The target was a CheW-like domain-containing protein from Acidiferrobacter.

Target sequence: MALASDRVHALLLPVCDRYLLVPSALVAEVGVVETLTPLPLSPPWVLGVMGWRSRPIAVCDLGRFWGPPATIGPKSRVAVFYPLPGRAPTEFFAILTNAEPQSRTIEAPSVLLTDEDAVHPYLTVSLDIDGKRAGIPDLAGLKELFYDPVAAEAP

Starting nanobody, numbered sequentially along the chain: QVQLVESGGGLVQAGGSLRLSCGASGTILSFDIMGWYRQASGKQRELVASISTDGNTKYADSVKGRFTISRDNAKNTVYLQMNSLKPEDTAVYYCKALPLSEEYFPAYWGQGTQVTVSS

Backbone model:
């Protein structure tokens, strides 16, 4: 039972000048950017809170770690992620994308490592996928950023 | 679970050769992508070489013609043959391997092996 022979059902999320490769199963929905309510004192990569299925979710510009701030335009989308492991079942979040994410079934032989993850925080792996500049986001590292370790206090 | 273990590092004089090995232990998990990175003191980690399951390779410009990456899929092992070593090749060399799966895209790192090239 070799995981290397499995086809991968993934999304390529266009963010900044590259694609973020994520398993499709982690993404609950891709939608349009709704009204964002800015959060005072939030980091620059947190664009604000958006309503989604009657709950507030944070919308993040992850490309901010690798390039200039994203510009929200007509092609922009949000990829809404299920809560990361160890989080409450309502802690959805979203990543802003420059355009409609692409669904892909990715074969392993078409994928090579690159060296861009050495200089780009929150990329676990940088990749070349069929000539496309790509990376796997460090979702575990991002989880710590979403949840300030000194701010979590019960009243 | 999956453990990557590097070997073959050490001290060598300029012009010499070393062969690094990296294998998985505790599993027969096949990796789709394997490669070598290095990190010199005070510098960013950089890709040295990458090899896909079907043998496609990529090399950093600084090592082309001197280093050769190869893999033994039956042993789940990746190798880096390093010839014509220079002092600027001194670094900790890390193995990286990645099985692509529908559930998660885990990347595994080795612990690193020191390569020191004396002038």
């Amino acid at each position: 039972m070799a995981l290397a022979s499995d086809r991968v059902h993934a999304l390529l999320l266009p963010v900044c000048d590259r694609y973020l490769l994520v398993p499709s199963a982690l993404v609950a929905e891709v939608g349009v950017v709704e009204t964002l309510t800015p959060l005072p004192l939030s980091p620059p990569w947190v664009l604000g809170v958006m309503g989604w299925r009657s709950r507030p979710i944070a919308v993040c510009d992850l490309g901010r770690f690798w390039g200039p701030p994203a510009t929200i335009g007509p092609k922009s989308r949000v990829a809404v992620f299920y809560p990361l492991p160890g989080r409450a079942p309502t802690e959805f979040f979203a990543i802003l994308t420059n355009a409609e994410p692409q669904s892909r079934t990715i074969e392993a032989p078409s994928v090579l490592l690159t060296d861009e993850d050495a200089v780009h925080p929150y990329l676990t792996v940088s990749l070349d996928i069929d000539g496309k500049r790509a990376g796997i986001p460090d979702l575990a590292g991002l989880k710590e950023l979403f949840y300030d370790p000194v701010a979590a206090e019960a009243p | 679970q999956v453990q990557l273990v590097e070997s073959g590092g050490g001290l060598v004089q300029a012009g010499g050769s070393l062969r690094l090995s990296c294998g998985a232990s505790g599993t027969i998990l096949s990796f789709d992508i394997m490669g070598w990175y290095r990190q010199a003191s005070g510098k960013q980690r950089e890709l040295v070489a990458s090899i896909s399951t079907d043998g496609n390779t990529k090399y950093a410009d600084s090592v082309k013609g001197r280093f050769t990456i190869s893999r033994d899929n039956a042993k789940n092992t990746v190798y880096l043959q390093m010839n014509s070593l220079k002092p600027e090749d001194t670094a900790v060399y890390y193995c990286k391997a990645l099985p692509l799966s529908e559930e998660y895209f885990p990347a595994y790192w080795g612990q690193g092996t020191q390569v020191t090239v004396s002038s």

All structures and binding changes described here were predicted by computer, and none was measured in the laboratory.

## Candidate 1

L29E+E103L ranked better than the starting design and became the incumbent. In CDR1, L29 had grazed target L3, whereas glutamate found no lasting partner. In CDR3, E103 had brushed target P23 and L26, and leucine stayed near P23. Elsewhere, binder Y37 gained a hydrogen bond to target D117, and binder L100 settled against target V8. Removing a charge beside nonpolar residues may have helped, but neither mutation was tested alone.

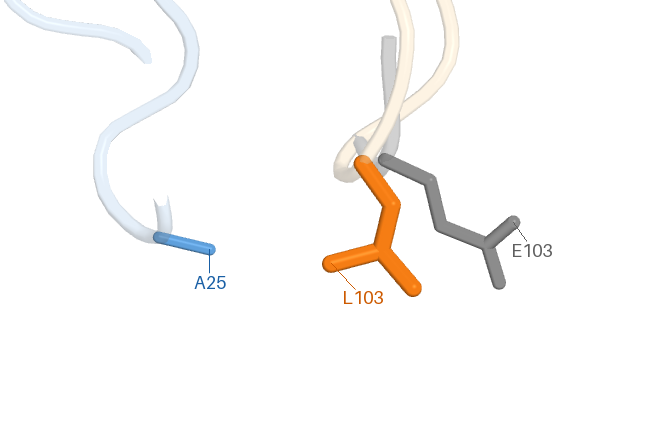
E103L near target A25, with the old side chain gray, the new one orange and target residues blue. These views use one predicted model apiece and draw its polar contacts as dashes; the text follows the consensus of the predictions, so the two can differ.

## Candidate 2

T53S+P99L also ranked better and was carried forward. Serine at CDR2 position 53 lay as lightly against target A108 as threonine had. Neither proline nor leucine at CDR3 position 99 made lasting contact, and binder L100 loosened from target V8. The contacts did not explain the gain.

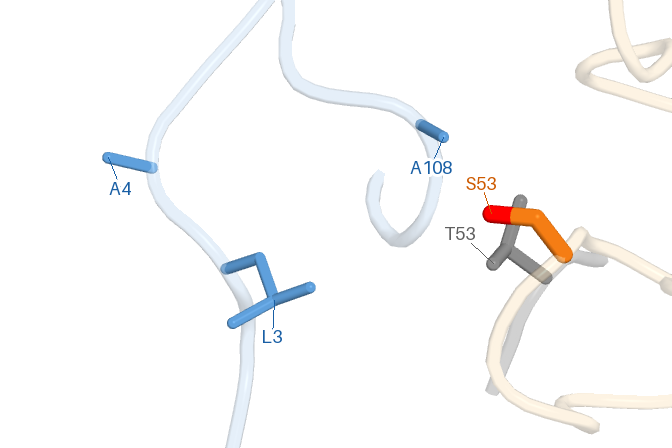
T53S with target L3, A4 and A108.

## Candidate 3

L100N ranked far worse, and the incumbent stayed. The CDR3 leucine had lightly touched target V8, I106, V111 and I136, all hydrophobic. With asparagine, the complex could no longer be placed reliably. An amide among these side chains would probably give up water without finding hydrogen-bond partners, so even light contacts may mark a demanding site.

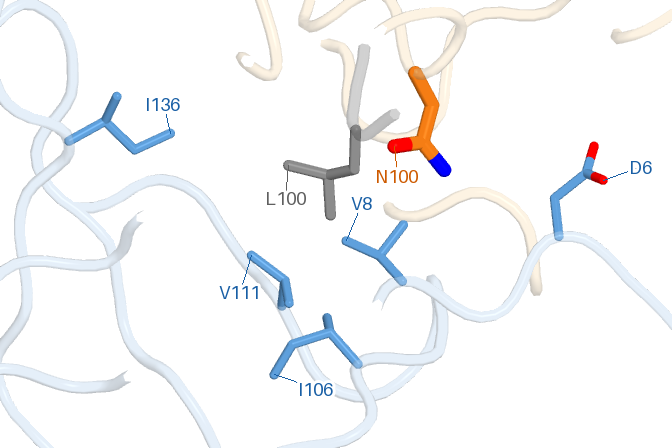
L100N laid onto the earlier pose, with target D6, V8, I106, V111 and I136.

## Candidate 4

With S30I+S101T the design ranked better, giving a new incumbent. CDR1 position 30 had no persistent contact before or after. In CDR3, threonine skimmed target V8 and P23 just as serine had. Its extra methyl group might suit those nonpolar neighbors, but the contacts showed no clear cause.

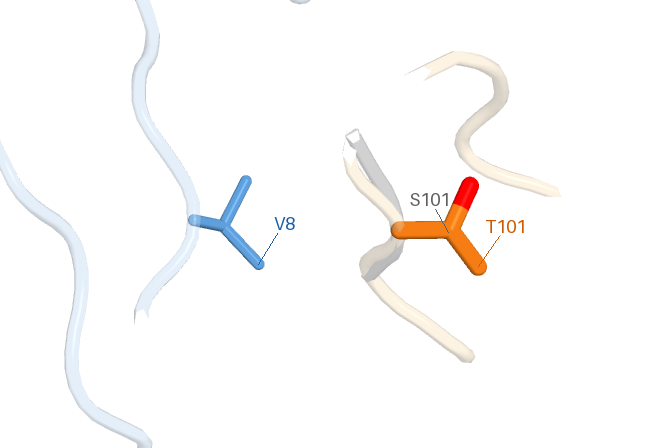
S101T beside target V8.

## Candidate 5

D32S+N56T ranked about level with the incumbent and was set aside. In CDR1, serine came within reach of target A108, where aspartate had made no regular contact. In CDR2, position 56 traded a light touch on target L112 for one on P109. Binder S52, K58 and L100 gained packing, while binder S50 lost its hydrogen bond to the backbone of target L113. These changes may have offset each other.

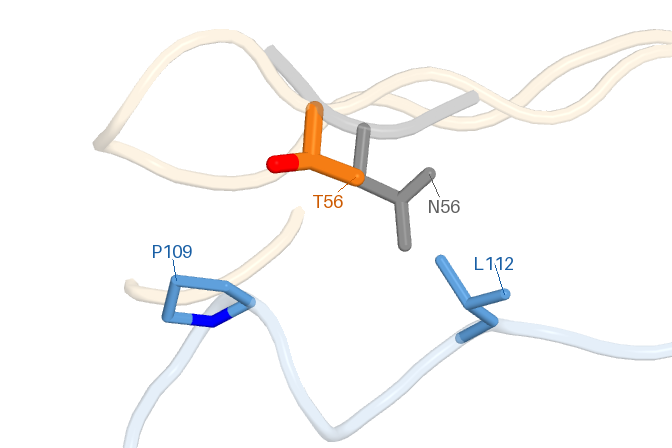
N56T with target P109 and L112.

## Candidate 6

S52T+N56T, both in CDR2, left the ranking essentially unchanged and was not kept. S52 had grazed target P109, V111 and L112, whereas threonine rested against A108. T56 again moved toward target P109, and binder S50 again lost its hydrogen bond. The contacts along this loop were rearranged to no net advantage.

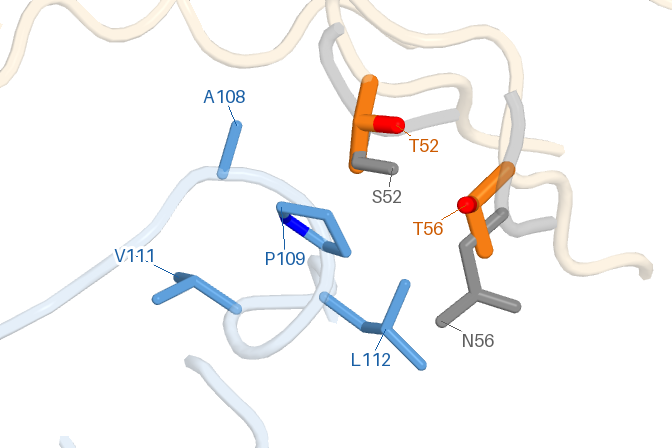
S52T+N56T with target A108, P109, V111 and L112.

## Candidate 7

K58N ranked about the same, so the incumbent remained. The CDR2 lysine had brushed target L112, L113 and T114. The shorter asparagine lay against L112 and hydrogen-bonded to the L113 backbone. Binder S52 gained packing with target A108, but binder L98 lost it with target L127. An added hydrogen bond did not ensure a better rank.

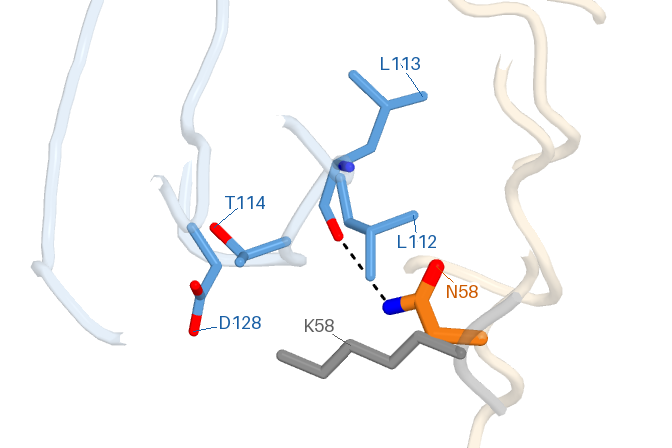
K58N with target L112, L113, T114 and D128.

## Candidate 8

K58M+L98D+T101S ranked worse and was dropped. M58 lay along target L113, T114 and D115, closer than lysine had, and S101 kept the light contacts of threonine. In CDR3, L98 had nestled against target V125, L127 and I136, but aspartate only skimmed T124 and V125.

The pose shifted. CDR2 gained hydrogen bonds to target P109, while framework Y37 and L47 lost their hold on target L113 and Y37 lost its bond to T114. A charge facing a hydrophobic patch was the likeliest cause, although L98D was not isolated.

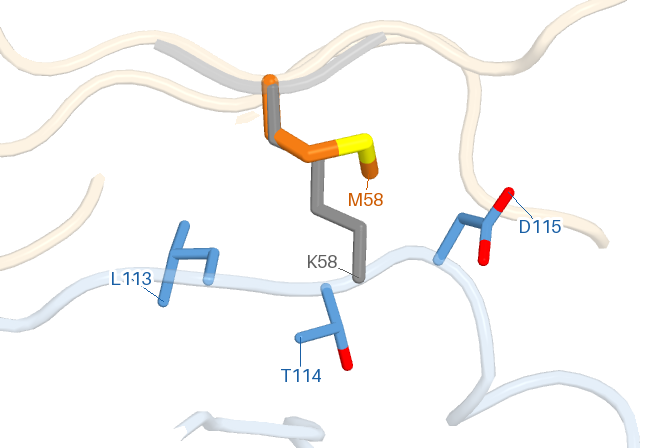
K58M with target L113, T114 and D115, the old binder laid onto the new pose.

## Candidate 9

I28T+D32S+N56T ranked better and replaced the incumbent. S32 again grazed target A108, and T56 reached target P109 while staying near L112. Binder S50 lost its hydrogen bond, but binder S52 met target A108. Target E116 now lay against binder Y37 and formed a salt bridge with binder K96.

Only I28T distinguished this design from candidate 5, so it appeared to make the difference in this background. Neither residue at CDR1 position 28 held a contact, which suggested an indirect effect.

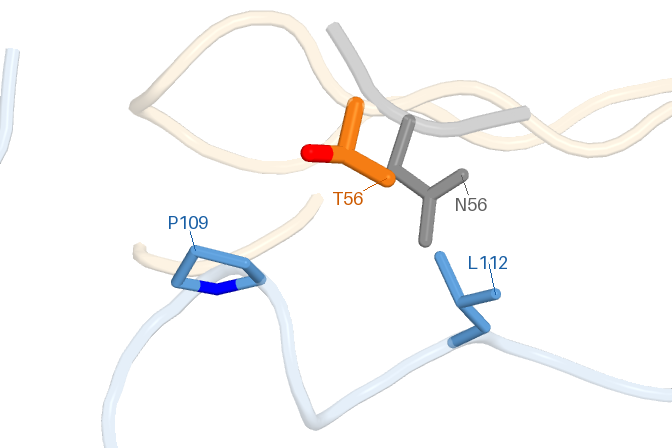
N56T with target P109 and L112.

## Candidate 10

K58N, tried on the new incumbent, ranked better and was kept. Here lysine had rested against target L112, while asparagine made no lasting contact, so the contacts did not account for the gain. The same mutation had been neutral in candidate 7, suggesting that its value depended on the surrounding sequence.

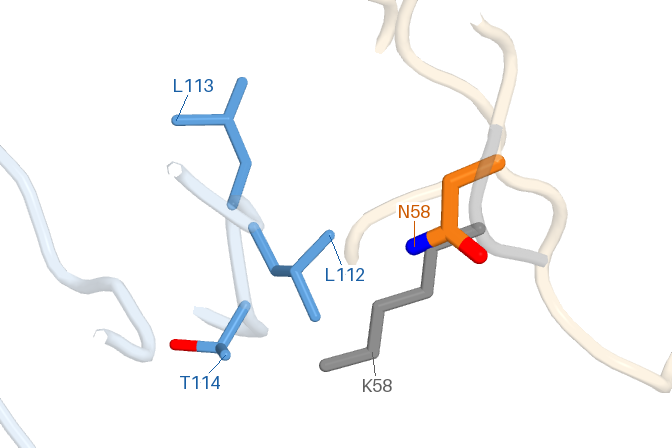
K58N with target L112, L113 and T114.

## Candidate 11

I33K+L98Q ranked far worse and was discarded. In CDR1, I33 had sat against target V111 and L113, while binder L98 covered target V125 and I136. With a charge and an amide in their places, no dependable binding arrangement emerged. Either or both could have been responsible, since each put a polar group against hydrophobic side chains.

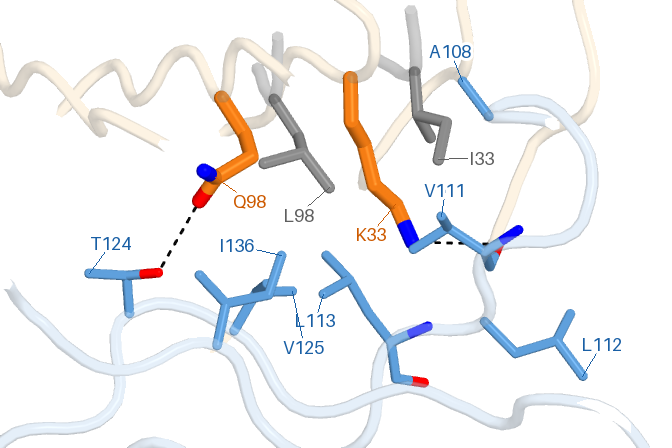
I33K+L98Q with target A108, V111, L112, L113, T124, V125 and I136.

## Candidate 12

T28F+S50I also ranked far worse than the incumbent, which stayed. F28 just reached target M1, where threonine had touched nothing consistently. In CDR2, isoleucine kept the contact of S50 with target L113 and added L112. However, target E116 lost its packing with binder Y37, its backbone hydrogen bond with binder R45 and its salt bridge with binder K96. Extra bulk at position 50 may have displaced this target loop, though T28F could have contributed.

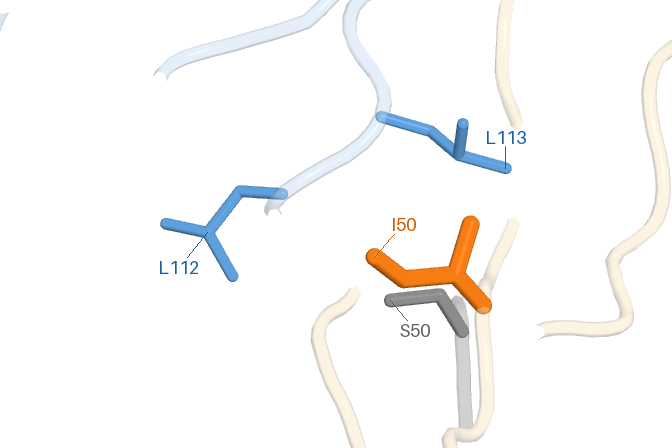
S50I with target L112 and L113.

## Candidate 13

Y104M ranked on a par with the incumbent and was not adopted. Tyrosine and methionine both only grazed target P23, so the aromatic ring at this CDR3 position seemed dispensable.

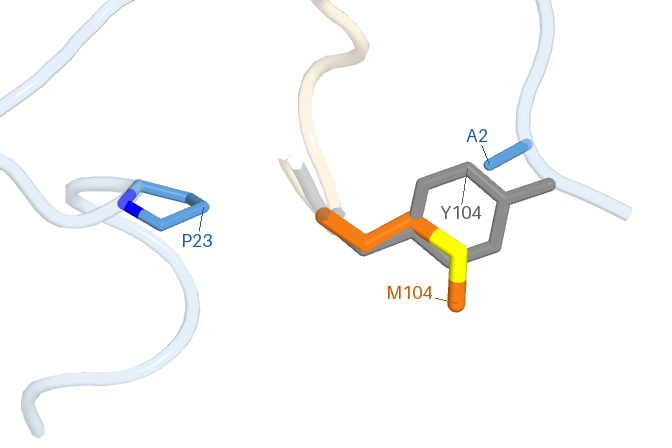
Y104M with target A2 and P23.

## Candidate 14

I33M+T101I ranked far worse and was rejected. M33 kept target V111 and L113 and added L112. I101 still brushed target V8 but no longer P23. Neighboring binder E102 lost its packing with target V8 and a hydrogen bond to H9, and the backbone bond between binder R45 and target E116 disappeared. Both substitutes were hydrophobic, so shape or size was the more plausible problem, but their effects could not be separated.

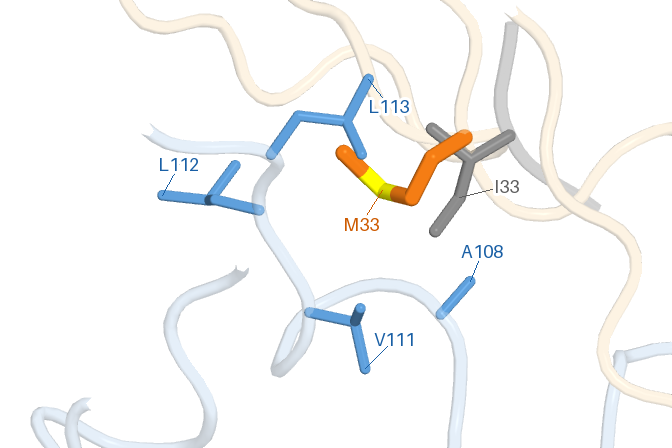
I33M with target A108, V111, L112 and L113.

## Candidate 15

I33V ranked worse, leaving the incumbent in place. Like methionine, valine added target L112 to the V111 and L113 contacts. Binder L47 and N58 gained packing, and binder S50 recovered its hydrogen bond. Yet target E116 parted from binder Y37 and R45, and target A108 from binder S52. The shape of isoleucine probably held this stretch of the target in a position that suited the neighboring contacts.

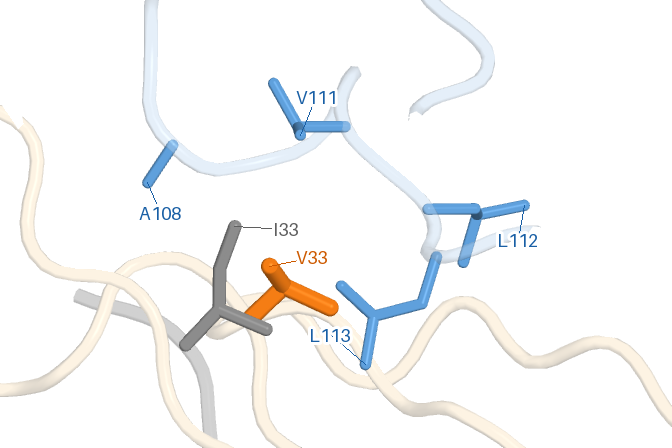
I33V with target A108, V111, L112 and L113.

## What the predictions favored

Candidate 10 was the best design overall. It ranked far better than the start and had a confidently predicted interface. It carried I28T+L29E+S30I+D32S+T53S+N56T+K58N+P99L+S101T+E103L.

Final sequence: QVQLVESGGGLVQAGGSLRLSCGASGTTEIFSIMGWYRQASGKQRELVASISSDGTTNYADSVKGRFTISRDNAKNTVYLQMNSLKPEDTAVYYCKALLLTELYFPAYWGQGTQVTVSS

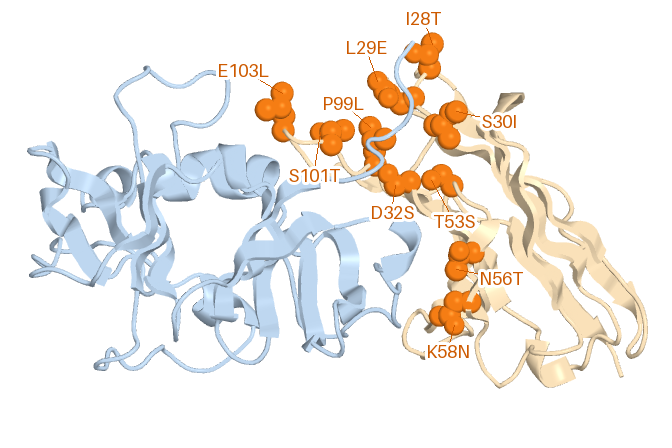
The final complex, with the target pale blue, the binder pale orange and side chains that differ from the start as orange spheres.

The predictions favored keeping the hydrophobic center and adjusting its edges. Binder L98 covered target V125 and I136, and binder L100 faced target V8. Binder F105, never varied, lay among target V8, A10, L21, V22, P23 and I136. Against target V111 and L113, isoleucine was the preferred residue at binder position 33, with a small serine nearby at 50.

Polar contacts bordered this center. Binder Y37 hydrogen-bonded to the backbone of target T114, K96 to that of target T124, and E102 to target H9. Target E116 was held by binder Y37, R45, W109 and the positive charge of K96, and designs that loosened this cluster ranked worse. Binder positions 52, 56 and 58 accommodated small polar residues, and 104 tolerated methionine.

The predictions argued against polar or charged residues at binder positions 33, 98 and 100, and against added bulk at 50 or 101, although only L100N was tested alone among those changes. They also disfavored extra contact with target L112 when it came at the expense of the bonds around target E116.